Designing a minibinder against a LAGLIDADG homing endonuclease

Target, the homing endonuclease LAGLIDADG domain-containing protein from Micrococcaceae: MNFNEPDLMFALGVLERDGKFHRPRTAPDGRRRTVVEAILGKRDADKLAAFLGVEARANGSKYSVRVRGTNAEELLTELMPRLSESSQGFAVAAMTRGPQK

Starting binder, 94 residues: SEEEEEVARLNAEAQRQYRRLFKELAPPKGESLRSVLRRLRKALKEAKGQVKDYKRIARRHPNNPEFQELYERMKVVERMVRKKYRKYEKKAAQ

Backbone model:
């Protein structure tokens, strides 16, 4: 992915507040992948989804935006120098491969 | 215990190393492509050395998962630096 600065700063603000960075065990194909996701109001979800090249999915009264695998790792790598220290920790953990509890 | 104290020290040192390397992922505005590649190559070399060091430490403590986790996390940092370097290397070849 190739991000311009305004789009990256928008994603940063949204994901710092409402983002989750993880490696769920319950992926549909049974494989564990890095996932970046957020549950947002429609306007922010549509904007983030368009920016990331994915589709927002209805989730109750809000919308879910999710990126997986290599694309999620690329996004976190682009965000990393700007993330807060705690978010950096979550991002590293989400990208950590090997046995996890 | 002595092992717990060593892990705490290594976690703190690793965090300082992470923060330094993460700064290298955002090149200053206006930096030339050649300069970015040189800086990222140096960062990648540092990250590879740190991975090697944490691997050696983890091998000395095979029954302690905390040392293994430090090694695994440093591999993430190296992978991020390498991906960034490859991105700019590819851009330079275009």

The site is a largely helical surface where the target's M80, P81, V92 and M95 offer nonpolar contact and its E73, E78 and E85 offer negative charge. The binder meets it mainly with helix 1 and helix 3. Every structure and outcome here is computed, and no binding has been measured. Each trial mutates the reference, meaning the best design so far, and is compared with it.

1. Q: The mutations are Q to N at position 15 and R to V at position 79. Binder Q15 grazes target E85, while R79 forms a salt bridge with target E73, hydrogen-bonds to the M95 backbone and lies against R97. How does the design fare?
A: It scores below the reference. Neither new residue keeps a steady contact. Losing the long, charged arginine is the likelier cause, since the glutamine touches so little.

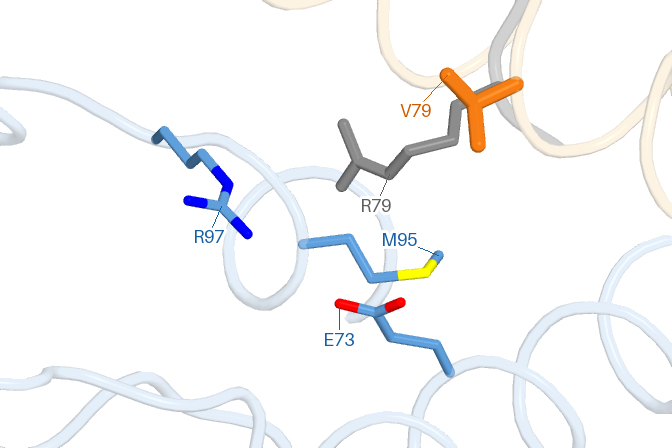
R to V at position 79 near target E73, M95 and R97, with the old side chain gray, the new one orange and the target's residues blue. These views use one predicted model apiece and draw its polar contacts as dashes; the description keeps to bonds found in a majority of the models.

2. Q: Binder R19 pairs with target E85, and F22 rests against target M80, Q88 and V92. What follows from R to F at position 19 and F to I at position 22?
A: Predicted binding is about the same, and the reference stays. F19 lies along target E85 and Q88, while I22 keeps target M80 and Q88 but misses V92. The new ring's packing may make up for the lost salt bridge.

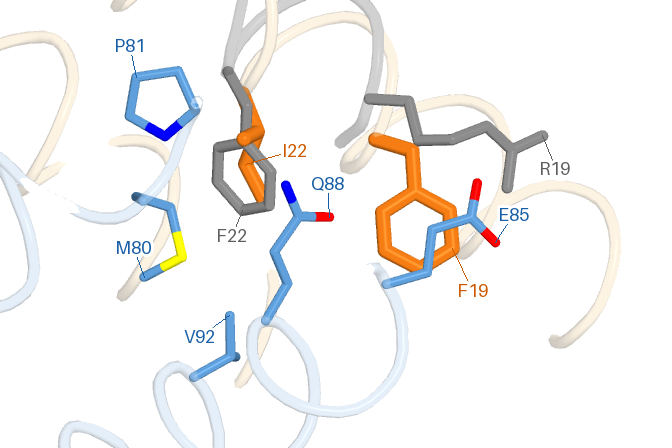
R to F at position 19 and F to I at position 22, with target M80, P81, E85, Q88 and V92.

3. Q: In helix 3, binder E69 has no steady partner and R73 touches target V92. What do E to F at position 69 and R to Q at position 73 do?
A: The design is predicted to bind more tightly and becomes the reference, carrying both mutations forward. F69 covers target T96, P99 and Q100, and Q73 touches V92 and T96. Binder Y18 also reaches target V92, though a few contacts elsewhere lapse. Extending the interface onto the target's terminal loop plausibly helps, but the credit belongs to the pair.

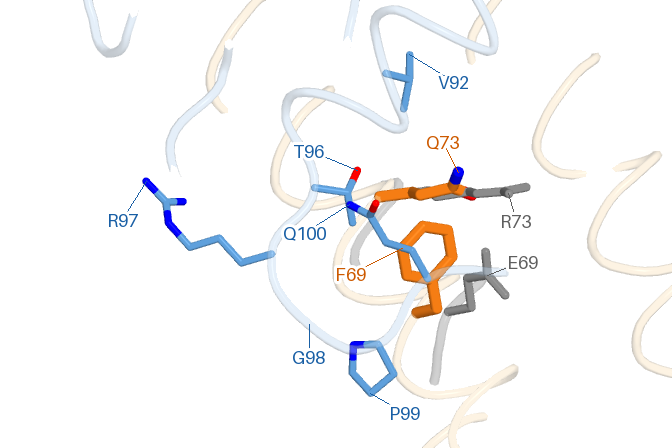
E to F at position 69 and R to Q at position 73, with target V92 and T96 through Q100.

4. Q: Binder L25 sits against target P81, and R79 pairs with target E73. What is the effect of L to E at position 25 and R to W at position 79?
A: The design ranks far lower. E25 makes no steady contact, W79 only brushes target T77 and M95, and binder F69 leaves target P99. A carboxylate probably suits the nonpolar proline poorly, and tryptophan cannot replace an ion pair.

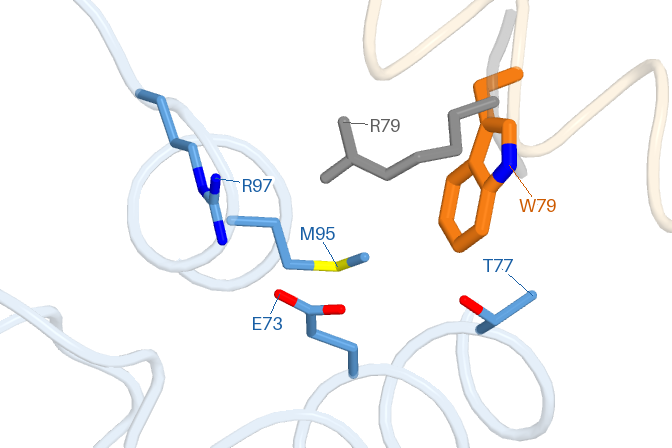
R to W at position 79, with target E73, T77, M95 and R97.

5. Q: Consider F to M at position 22 and Q to M at position 73. Binder F22 touches target M80, Q88 and V92, and Q73 touches target V92 and T96. Where does this design rank?
A: It ranks lower. M22 keeps only target M80, M73 skims V92, and binder F69 loses target P99 and Q100. Thinner packing in several places may add up, with neither methionine clearly responsible.

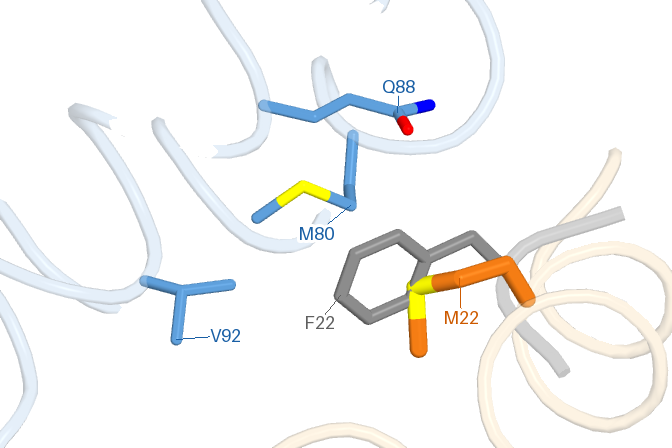
F to M at position 22, with target M80, Q88 and V92.

6. Q: Binder F22 spans target M80, Q88 and V92, while F69 covers target T96, P99 and Q100. How do F to N at position 22 and F to Y at position 69 affect the prediction?
A: Predicted binding is weaker, despite some contacts gained elsewhere. N22 retains only target M80, and Y69 only T96. The polar amide may be a poor match for methionine, or the added hydroxyl may shift the ring away from the loop.

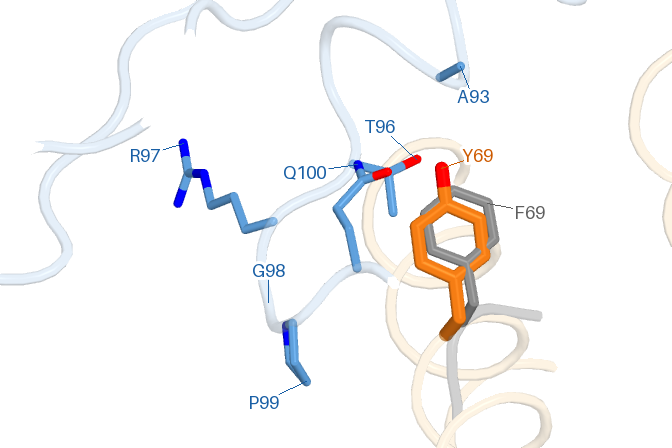
F to Y at position 69, with target A93 and T96 through Q100.

7. Q: This trial makes F to S at position 69 and V to Q at position 76. Binder F69 lies on target T96, P99 and Q100, and V76 on target M95 and T96. What happens?
A: The pair is expected to reduce affinity. S69 has no steady contact, Q76 hydrogen-bonds to the target's M95 backbone, and the binder shifts, pulling L25 off target P81. Serine is probably too small to replace the ring, and glutamine may be too long for the valine's space.

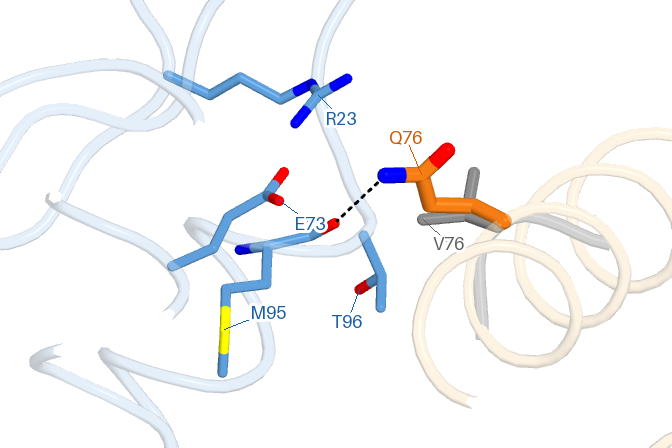
V to Q at position 76, with the old binder laid onto the new pose and target R23, E73, M95 and T96 drawn.

8. Q: Binder Y18 touches target V92, and K87 forms a salt bridge with target E78. What comes of Y to W at position 18 and K to L at position 87?
A: The design ranks about level with the reference, which stays. W18 still meets target V92, while L87 has no steady partner. Either ring appears to serve, and the lysine's salt bridge seems dispensable in this setting.

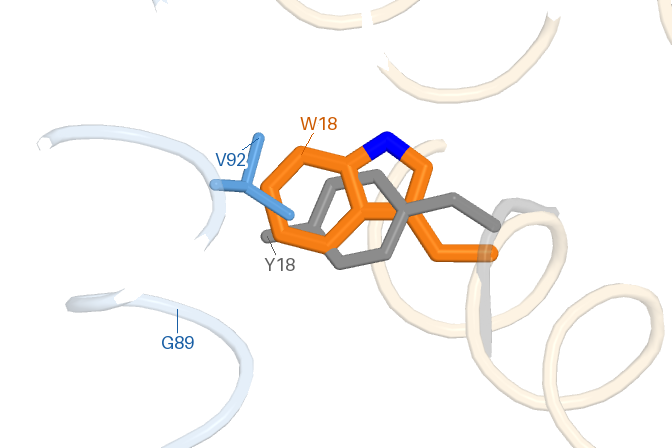
Y to W at position 18, with target G89 and V92.

9. Q: Binder R19 and R79 form salt bridges with target E85 and E73, respectively. How does the design respond to R to K at position 19 and R to H at position 79?
A: It is predicted to bind more weakly. K19 preserves both the packing and the salt bridge with target E85, but H79 makes no steady contact. That points to position 79, where histidine is shorter and mostly uncharged.

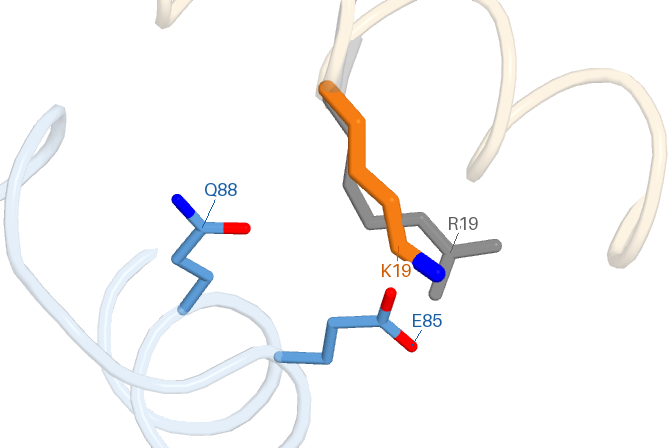
R to K at position 19, with target E85 and Q88.

10. Q: Binder R19 pairs with target E85, and binder M80 nestles among target T77, M80 and M95. What results from R to H at position 19 and M to Q at position 80?
A: Predicted binding is essentially unchanged, so neither mutation is kept. H19 touches target E85 and hydrogen-bonds to Q88. Q80 stays against target T77 and M95 and hydrogen-bonds to T77. These bonds may offset the losses, which include binder R79's salt bridge with target E73.

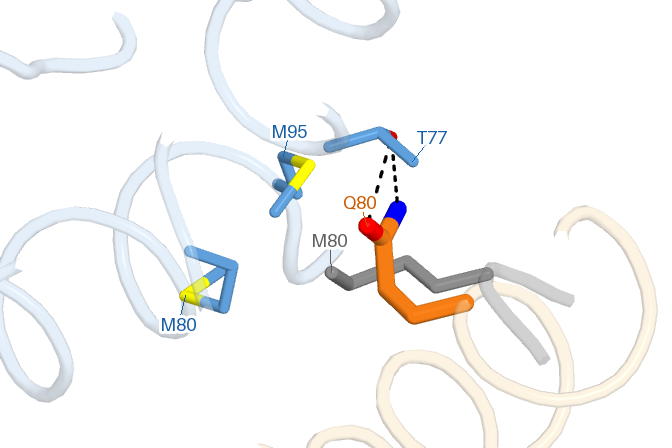
M to Q at position 80, with target T77, M80 and M95.

11. Q: Binder V76 contacts target M95 and T96, and K83 grazes target E73. What do V to T at position 76 and K to Y at position 83 bring?
A: They are expected to enhance affinity, and both enter the new reference. T76 keeps packing against target M95 while hydrogen-bonding to its backbone and to T96. Y83 lies across target E74 and T77. Binder L25, A26 and R79 also gain contacts, though F69 loses target P99. Threonine plausibly adds bonding within valine's shape while tyrosine covers more surface, but their shares cannot be separated.

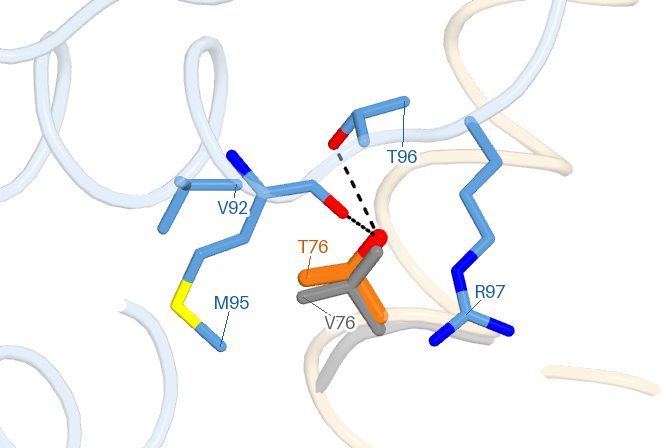
V to T at position 76, with target V92, M95, T96 and R97.

12. Q: Binder L25 now touches target M80 and P81, while K87 binds target E78 and the M1 backbone. What is the outcome of L to H at position 25 and K to L at position 87?
A: The design scores far below the reference. H25 has no steady contact, L87 only skims target E78, and binder F22 loses target Q88 and V92. Since L87 was tolerated on the earlier reference in trial 8, the likelier cause is polar histidine replacing leucine at a nonpolar patch.

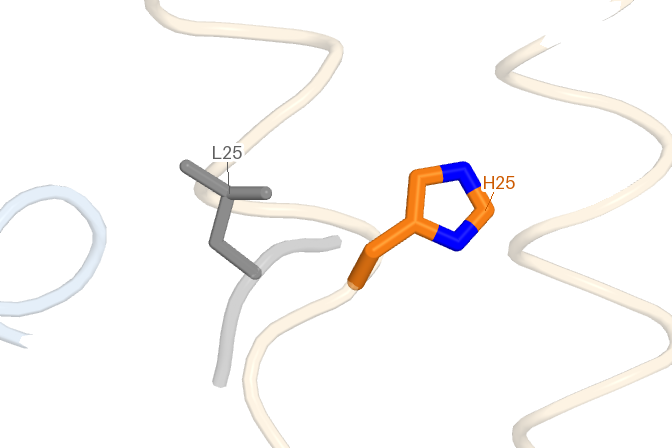
L to H at position 25, with the old binder laid onto the new pose and no target residue near enough to draw.

13. Q: Binder E5 has no steady target contact, and F22 touches target M80, Q88 and V92. What changes with E to R at position 5 and F to A at position 22?
A: The design scores about the same, and the reference stays. R5 finds no partner, and A22 keeps only target M80. Binder T76 and M80 now reach target V92, and Y18 reaches G89, so neighbors may compensate for the missing ring.

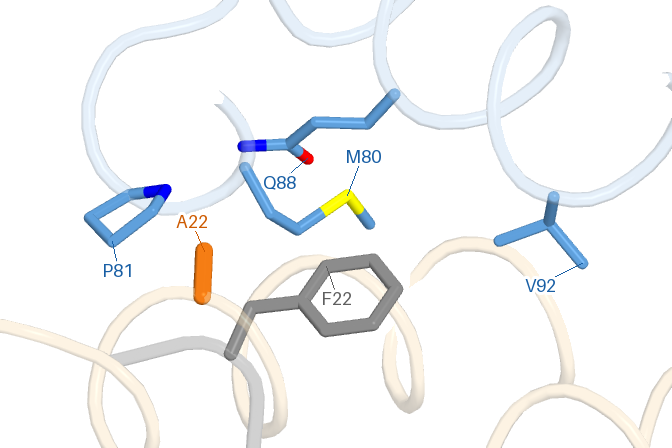
F to A at position 22, with target M80, P81, Q88 and V92.

14. Q: The mutations are F to R at position 22 and K to R at position 87. Binder F22 contacts target M80, Q88 and V92, and K87 binds target E78 and the M1 backbone. How does this compare?
A: Predicted binding is weaker. R22 turns toward target P81 and hydrogen-bonds to the L83 backbone, while R87 keeps the salt bridge but loses M1. Binder A26 and F69 also lose contacts. As alanine is tolerated at 22, a bulky charge there may matter more than the missing ring.

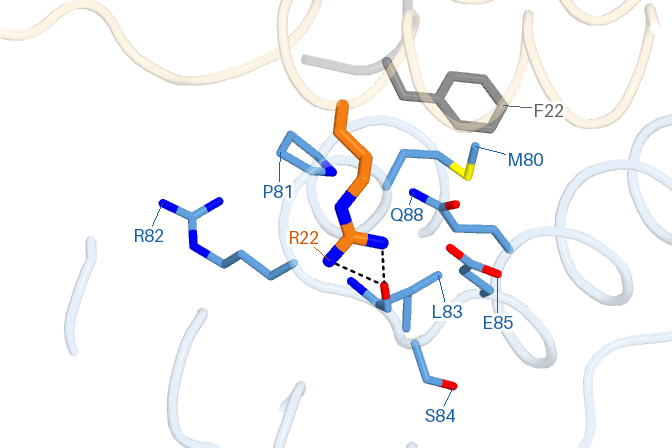
F to R at position 22, with target M80 through E85 and Q88.

15. Q: Binder R19 makes a salt bridge with target E85 and hydrogen-bonds to its backbone and to Q88, while Q73 touches target V92 and T96. What follows from R to Y at position 19 and Q to M at position 73?
A: The ranking hardly moves, and the reference stays. Y19 lies against target E85 and Q88, M73 keeps V92, and binder T76 adds packing with target T96. Again a ring seems able to stand in for the arginine.

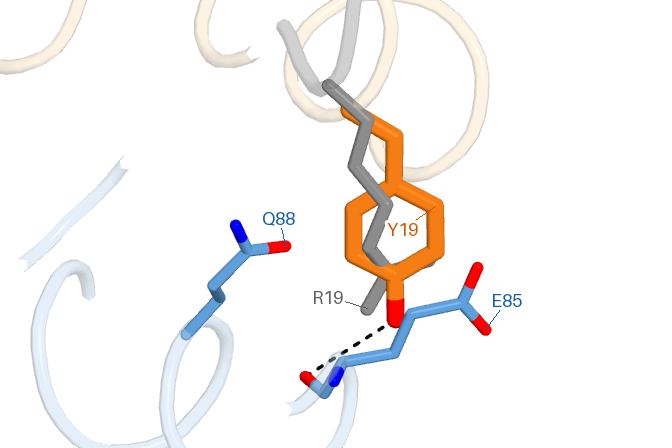
R to Y at position 19, with target E85 and Q88.

16. Q: Binder R79 engages target E73, M95 and R97, and binder M80 sits among target T77, M80 and M95. What is the result of R to H at position 79 and M to E at position 80?
A: The design ranks far lower. The model cannot place the binder reliably, so contacts offer no explanation. H79 already accompanies a decline in trial 9, and burying a negative charge near the target's methionines and glutamates may deepen it.

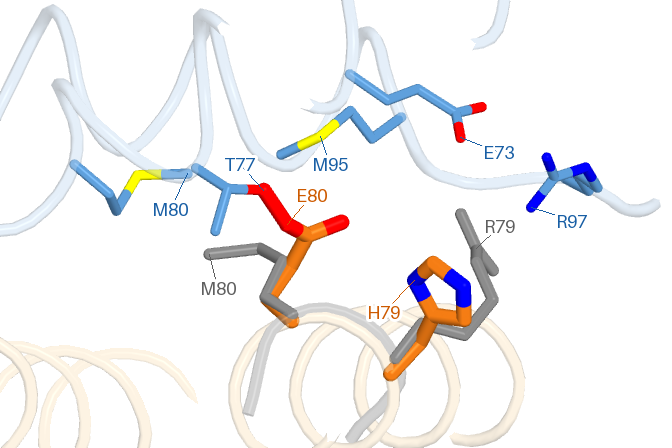
R to H at position 79 and M to E at position 80, with target E73, T77, M80, M95 and R97.

The best design overall comes from trial 11 and carries F69, Q73, T76 and Y83. It ranks far higher than the start, and its interface is predicted with confidence.

Final binder: SEEEEEVARLNAEAQRQYRRLFKELAPPKGESLRSVLRRLRKALKEAKGQVKDYKRIARRHPNNPEFQFLYEQMKTVERMVRYKYRKYEKKAAQ

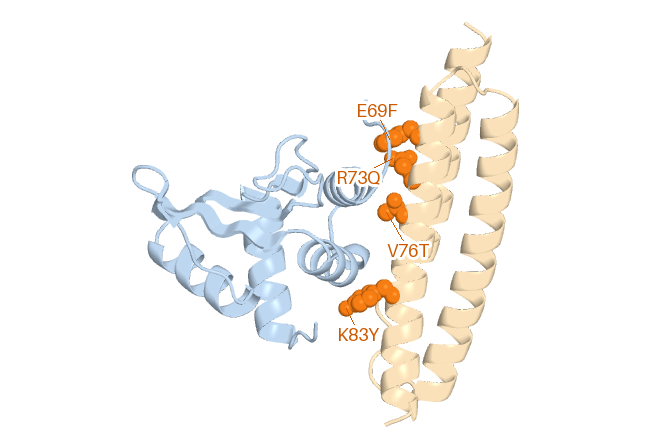
The whole final complex, with the target pale blue, the binder pale orange and the side chains that differ from the start as orange spheres.

What this target wants must be inferred from paired mutations. The predictions favor a nonpolar leucine at binder position 25, against target M80 and P81, and arginine at 79, reaching target E73 and the M95 backbone. Along helix 3 they favor phenylalanine at 69 with glutamine at 73 near target T96, and a small hydrogen-bonding threonine at 76 with tyrosine at 83. Binder position 80 takes methionine or neutral glutamine against target T77 and M95, while K84 and K87 complement target E78, though K87 appears less critical.

There is more freedom at binder position 19, which accepts arginine or a ring, and at 22, where phenylalanine, isoleucine and alanine all serve. The predictions argue against polar or charged residues at 25, replacing R79, and glutamate at 80. Less firmly, they disfavor asparagine, arginine or methionine at 22, serine or tyrosine at 69, and glutamine at 76.